# Side-chain changes in a nanobody directed at a TetR regulator domain

The starting design was a 113-residue nanobody (VHH) set against a partly helical, partly looped surface of its target, the TetR C-terminal Firmicutes type domain-containing transcriptional regulator of Paenibacillus yonginensis. All structures and binding effects described here were computed, not measured.

Target sequence: MILKDALPQGRITGTGSLRTVVQTVFDVLARFRQYMTHPGNSRFEPLFEIAMQKQLYNLLLEWLSGETTNSPDKVETTAVVASWGIFGAAVQWSRDPLHSTSEMMVHRVSEVAAAALAPVLGE

Starting design: EVQLVESGGGVVQPGGSLRLSCVASRIDFSSTVFAWYRQTPGNQRDWLATILSDGGTNYADSVKGRFTVSRDNAKNTVYLQMNSLRPEDTALYYCRDLSDGYWGQGTLVTVSS

This is the structural model for those sequences.
Amino acid sequence: MILKDALPQGRITGTGSLRTVVQTVFDVLARFRQYMTHPGNSRFEPLFEIAMQKQLYNLLLEWLSGETTNSPDKVETTAVVASWGIFGAAVQWSRDPLHSTSEMMVHRVSEVAAAALAPVLGE
Amino acid sequence: EVQLVESGGGVVQPGGSLRLSCVASRIDFSSTVFAWYRQTPGNQRDWLATILSDGGTNYADSVKGRFTVSRDNAKNTVYLQMNSLRPEDTALYYCRDLSDGYWGQGTLVTVSS
Repeated sequence: MILKDALPQGRITGTGSLRTVVQTVFDVLARFRQYMTHPGNSRFEPLFEIAMQKQLYNLLLEWLSGETTNSPDKVETTAVVASWGIFGAAVQWSRDPLHSTSEMMVHRVSEVAAAALAPVLGE
Repeated sequence: EVQLVESGGGVVQPGGSLRLSCVASRIDFSSTVFAWYRQTPGNQRDWLATILSDGGTNYADSVKGRFTVSRDNAKNTVYLQMNSLRPEDTALYYCRDLSDGYWGQGTLVTVSS
């Protein structure tokens, strides 16, 4: 369940690898939801969710920090907001029994995330 | 809980050099992004330099060319080499774990003749 393992270089390097990470989050949560239908497994949900959001935050932090020559304050805020936004969208999607395909939702979420990240990326 | 301990501060003459250390514990050091900041009384903390987990670096314009940030993953330590020091570099210097959002307690640097 390591988001880094889904990336060829172990890091986000652009919008293509961002989309790969977003897709991985959605796929892992869909699989986790199937696991959580077993009695007794729900006690692990908070730990899993914290760990996944933290991994996503770190991947974004590394990417954005490598792309800017300015103060990290905006980088940190942007990484926090984007990581929780991507994760929250994936959680909400995974809980909806009538949800759209993961591919459609990943496309939408990746576009929103890219727009939120653009000011820190500098262009 | 992350713990960061800065050291190497002291009194130095203008034009002198100091090397600050930040020893980190209870973290995945090799995957952590660190930064150095400084603060004078009555002001916000000013960012100086960032070092990525792969060793990539960025600097504030005010210190570029004079300060160098580095890391030694084997020692769980981040360094700040400060050269050509000026009286306006007098401040409390902080290490920060940007990945986890923790601060050290700071080490004082005084540049005076």

Residues are numbered sequentially along each chain, not by an antibody scheme. In CDR1, the binder's V33 rested against target L61 and E62. In CDR2, L52 lay against target S65, S53 hydrogen-bonded to target E62, and N58 bonded to the backbone of target S65 and T68. Framework W47 covered target N70, S71 and P72. In CDR3, R96 and D100 formed salt bridges with target E76 and K54, respectively, while L98 lay against target P72 and E76 and made a backbone hydrogen bond to target Y57.

## 1. Candidate V33->I

The predicted effect of V33->I on binding was negative. Isoleucine, one carbon larger than valine, met the same target residues, L61 and E62, and binder S99 gained a backbone hydrogen bond to target K54. These contacts did not explain the decline.

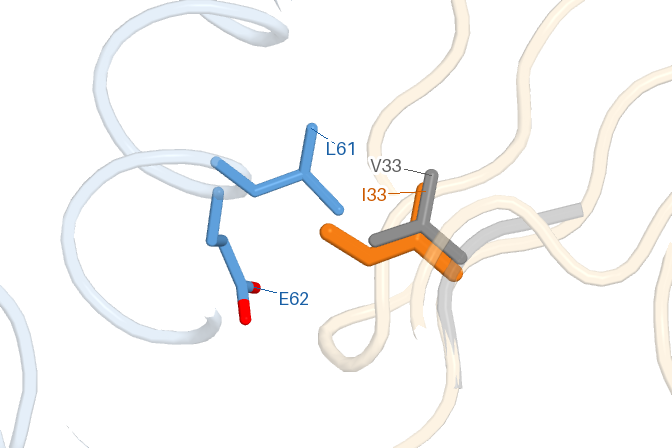
V33->I beside target L61 and E62, with the old side chain in gray, the new one in orange and target residues in blue. Dashes in these pictures mark polar contacts in a single prediction; some don't hold up in repeat predictions, and the text doesn't count them.

## 2. Candidate R96->Y

With R96->Y, modelled binding appeared essentially unaffected. The salt bridge to target E76 gave way to a hydrogen bond and close contact with the same glutamate, and binder L98 reached target L61. These gains may have offset the lost charge pairing. The starting design was retained.

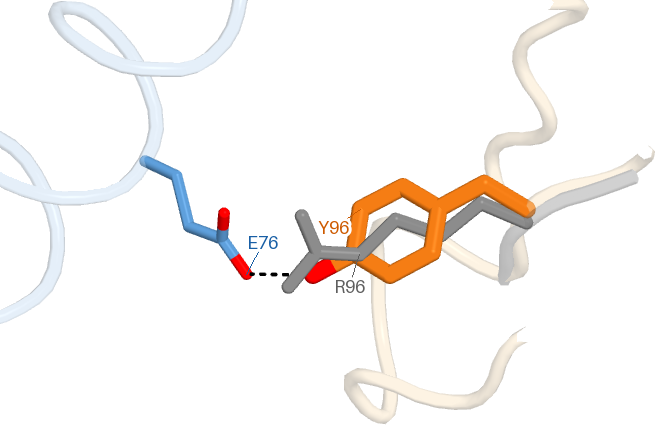
R96->Y beside target E76.

## 3. Candidate L98->N

Relative to the starting design, L98->N gave a poorer predicted binder. Asparagine only grazed target Y57, P72 and E76, which leucine had engaged, and binder W47 lost target S71. Binder S99 gained a backbone bond to target K54, but a small polar amide was probably a poor substitute for leucine's hydrophobic surface.

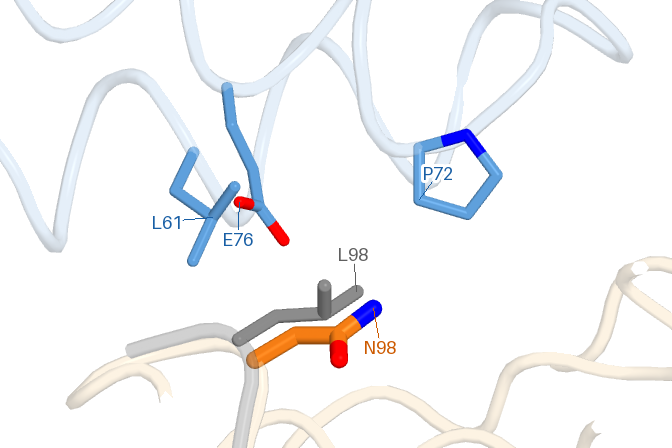
L98->N among target L61, P72 and E76.

## 4. Candidate S99->N

The predicted effect of S99->N was stronger binding. Serine at this CDR3 position had scarcely reached the target helix. Asparagine hydrogen-bonded to target N58, made a backbone bond to target K54 and rested against target L61, suggesting that its longer polar side chain spanned a gap. Binder Y37 and L98 gained contact with target P72 and L61, respectively, while V33 lost target E62. The change was carried forward.

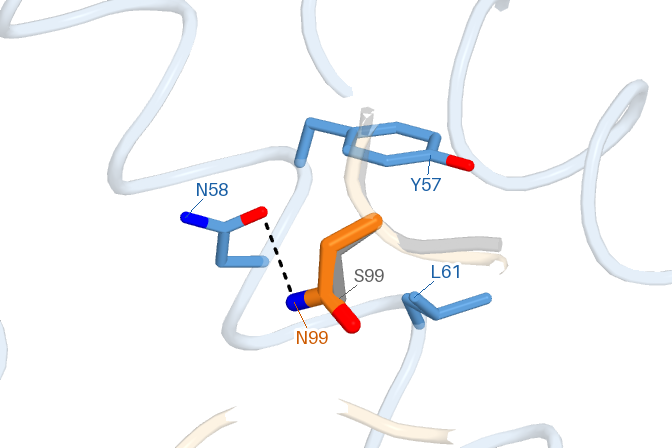
S99->N beside target Y57, N58 and L61.

## 5. Candidate S53->E

In predicted binding, S53->E left the nanobody about on par with the best design so far. Serine's hydrogen bonds to target E62 were replaced by a close approach of like charges, and binder D54 lost a salt bridge to target R11. New hydrogen bonds, from binder Y37 to target D73 and binder N99 to target E62, may have compensated. The change was not kept.

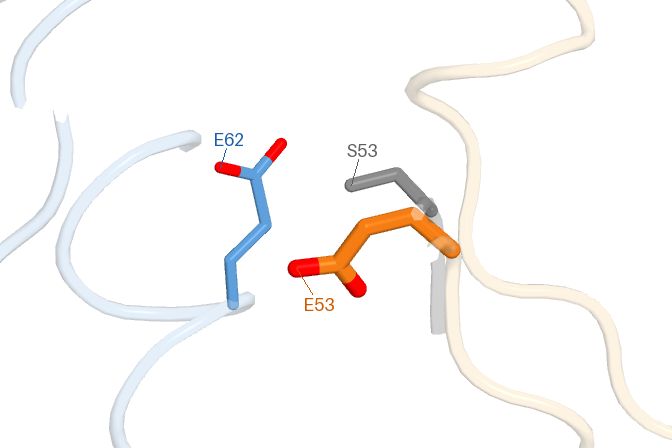
S53->E beside target E62.

## 6. Candidate L52->H

L52->H had a negative effect on computed binding. Histidine extended leucine's contact with target S65 to G66 and E62, hydrogen-bonding to the latter's backbone. However, binder S53 lost its backbone bond to target E62, D54 its salt bridge to target R11, and Y37 its contact with target P72. The polar ring may have unsettled its neighbors.

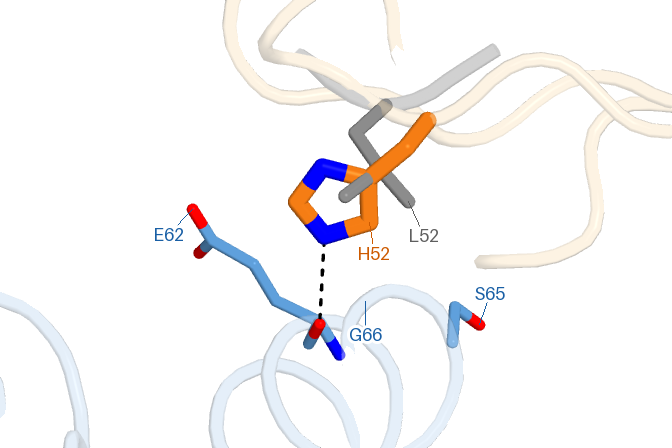
L52->H beside target E62, S65 and G66.

## 7. Candidate L98->F

In the presence of L98->F, predicted binding appeared greatly diminished. Phenylalanine still touched target L61 and P72, but lost the contact with target E76 and the backbone bond to target Y57. Binder Y37 also left target P72. Since asparagine had fared poorly too, the site seemed to need leucine's shape as well as its hydrophobicity.

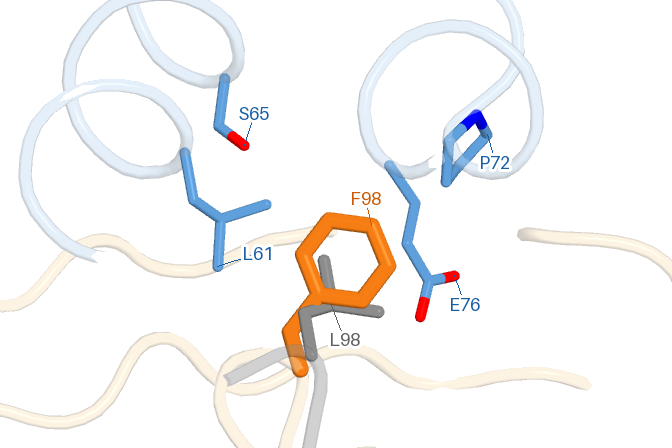
L98->F among target L61, S65, P72 and E76.

## 8. Candidate N99->W

Compared with the best design so far, N99->W produced a far poorer predicted binder. The variant could not be placed reliably on the target, so its contacts were unknown. The bulky indole plausibly did not fit where asparagine had met target K54, N58 and L61.

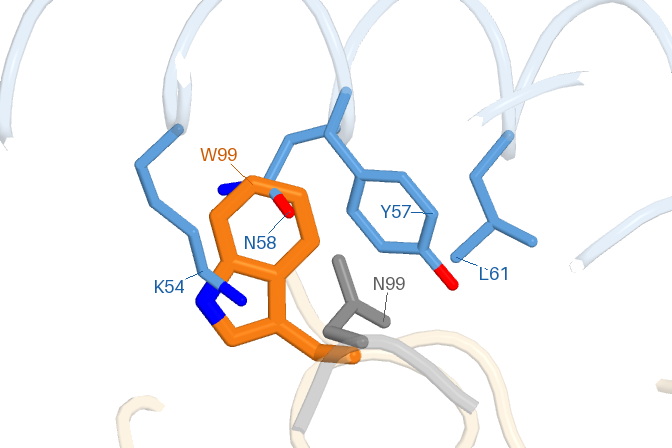
N99->W laid onto the earlier design's pose, with target K54, Y57, N58 and L61.

## 9. Candidate N99->K

The expected effect of N99->K was much weaker binding. Lysine kept the backbone bond to target K54 and the contact with target L61, and added a salt bridge to target E62. It touched target N58 but no longer hydrogen-bonded to it. Together with the serine and tryptophan results, this suggested that a compact side chain able to make that bond mattered more than added charge.

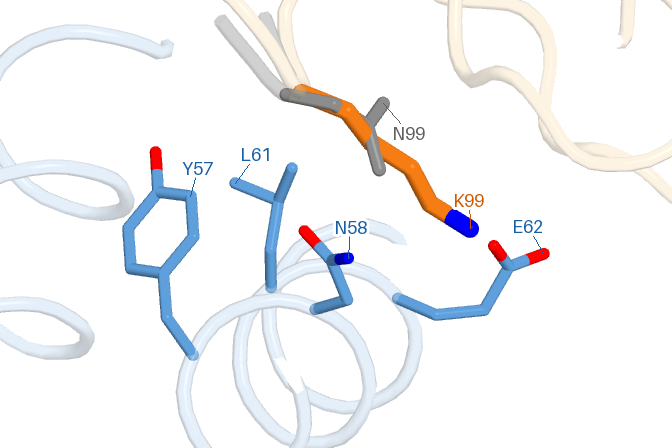
N99->K beside target Y57, N58, L61 and E62.

## 10. Candidate V33->I

Made now alongside N99, V33->I rendered the nanobody superior to the best design so far in predicted binding. Valine had touched only target L61 in this background, and isoleucine reached target E62 as well. Binder Y37 traded contact with target P72 for a hydrogen bond to target D73, and binder N58 gained target T69, although backbone bonds to target E62 and S65 were lost. The reversal from the first candidate suggested that the extra carbon's value depended on the residue at position 99. The change was carried forward.

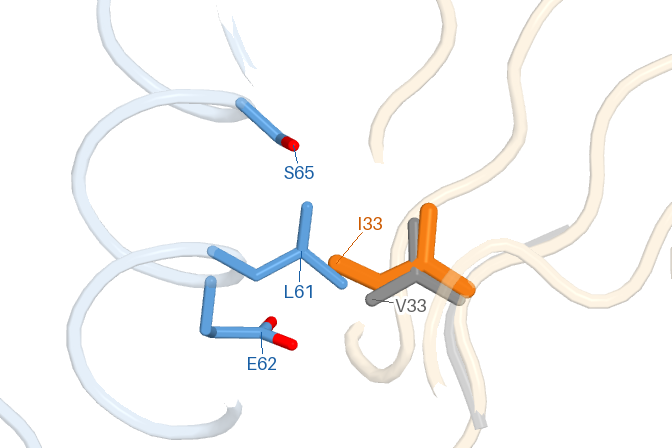
V33->I beside target L61, E62 and S65.

## 11. Candidate L98->N

On the design carrying I33 and N99, the computed effect of L98->N was negative. Asparagine again made only marginal contact with target Y57, P72 and E76. Backbone bonds to target E62 and S65 returned, but binder Y37, W47 and N58 lost target D73, N70 and T69, respectively. Leucine thus seemed to help seat the surrounding interface.

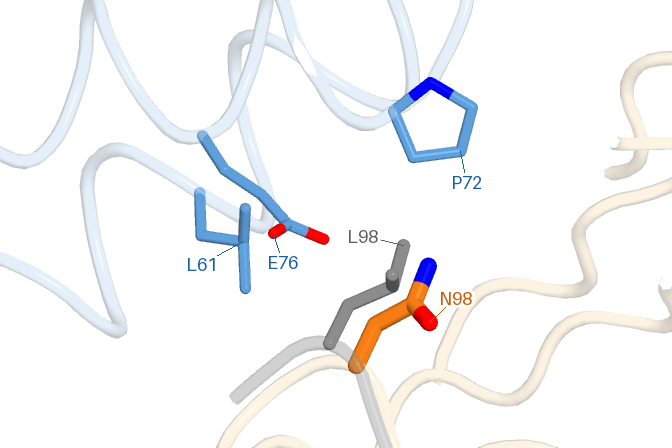
L98->N among target L61, P72 and E76.

## 12. Candidate D100->E

With D100->E, modelled binding appeared diminished. Glutamate preserved the salt bridge to target K54, while binder Y37 lost its bond to target D73 and binder N58 regained one to the backbone of target S65. The longer, more flexible acid may have held the pairing less favorably, though the contacts offered no clear cause.

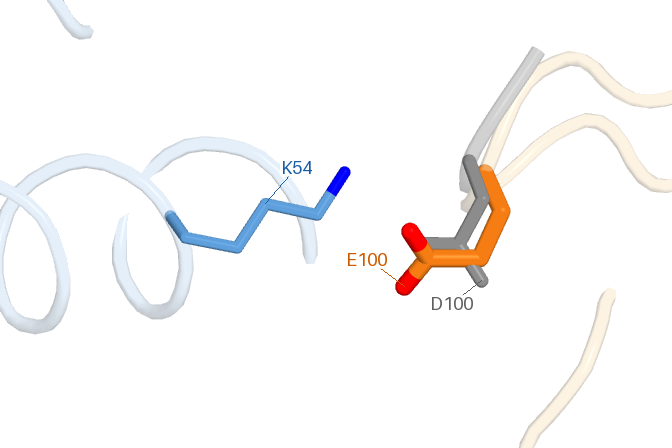
D100->E beside target K54.

## 13. Candidate D100->L

Relative to the best design so far, D100->L yielded a much poorer predicted binder. Leucine could form no salt bridge and hardly reached target K54, and contacts with target T69, N70 and D73 disappeared. The larger penalty than with glutamate suggested that negative charge mattered here.

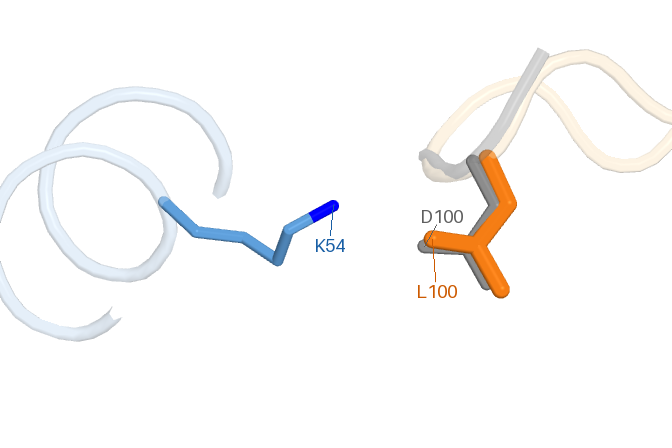
D100->L beside target K54.

## 14. Candidate S53->E + R96->K

The predicted effect of S53->E + R96->K was that binding became stronger. Binder E53 gave up serine's hydrogen bond to target E62 and sat close to that like charge, but this time formed a salt bridge with target R11. Binder K96 maintained arginine's salt bridge to target E76. Neither change was tested alone in this background, so the gain could not be assigned to either. Both were carried forward.

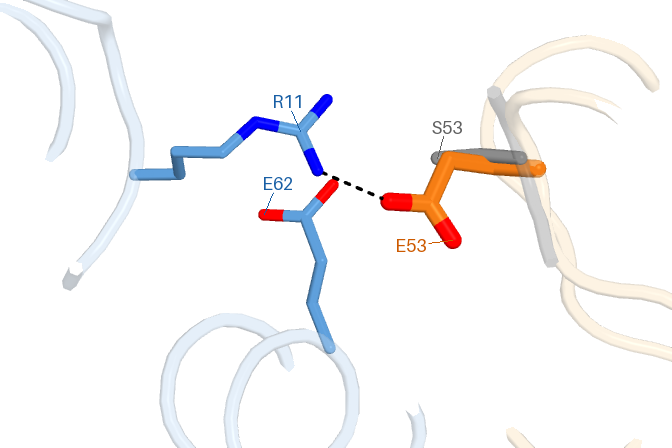
S53->E beside target R11 and E62.

## 15. Candidate L52->E

In computed binding, L52->E made the nanobody far inferior to the best design so far. Glutamate largely lost leucine's contact with target S65, and neighboring binder E53 lost its salt bridge to target R11. As with histidine, a polar replacement seemed to disturb CDR2, here perhaps aggravated by repulsion between adjacent acids.

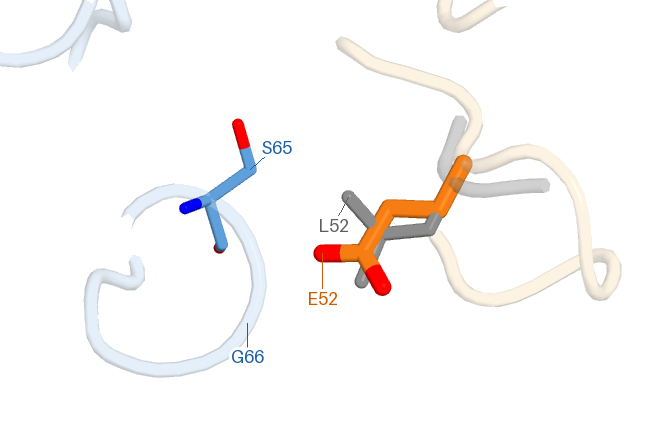
L52->E beside target S65 and G66.

## 16. Candidate G56->K

The predicted effect of G56->K on binding was roughly neutral. Neither glycine nor lysine at this CDR2 position made steady contact with the target, which probably explained the indifference. The change was not kept.

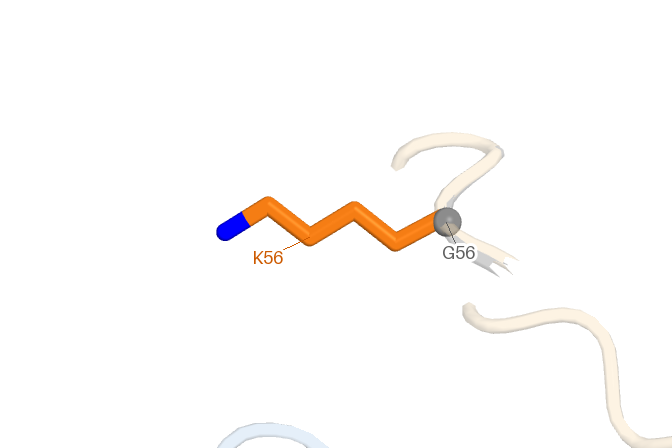
G56->K, with no target residue close enough to be drawn.

## The final design and what the target favored

The best design overall was candidate 14, carrying V33->I + S53->E + R96->K + S99->N. It was predicted to bind far better than the starting design, with a confidently modelled interface.

Final design: EVQLVESGGGVVQPGGSLRLSCVASRIDFSSTIFAWYRQTPGNQRDWLATILEDGGTNYADSVKGRFTVSRDNAKNTVYLQMNSLRPEDTALYYCKDLNDGYWGQGTLVTVSS

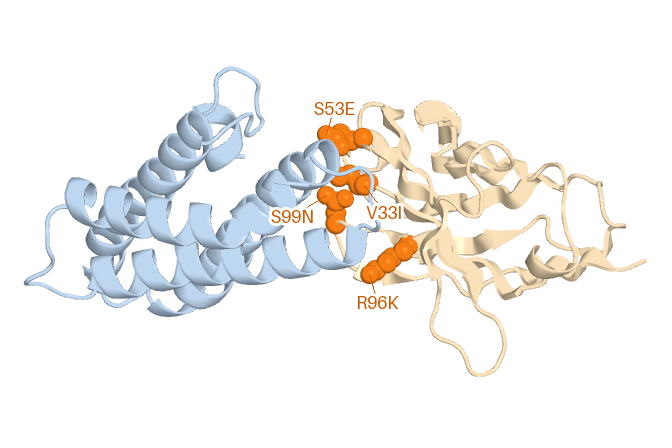
The final complex, with the target in pale blue, the binder in pale orange and side chains differing from the start as orange spheres.

The predictions favored a closely fitted CDR3: leucine at binder position 98 against target L61, P72 and E76, asparagine at 99 bonding to target N58, and aspartate at 100 paired with target K54. Position 96 accepted side chains able to donate a hydrogen bond to target E76, whether charged or not.

Outside CDR3, they favored leucine at 52 against target S65 and, once N99 was present, isoleucine at 33 against target L61. Glutamate at 53, paired with target R11, was favored only in combination with K96. Binder Y37, W47 and N58 held the target stretch from T68 to D73 but were never varied.

The predictions disfavored polar residues at 52, an amide or aromatic ring at 98, bulky or long side chains at 99, and a lengthened or uncharged side chain at 100.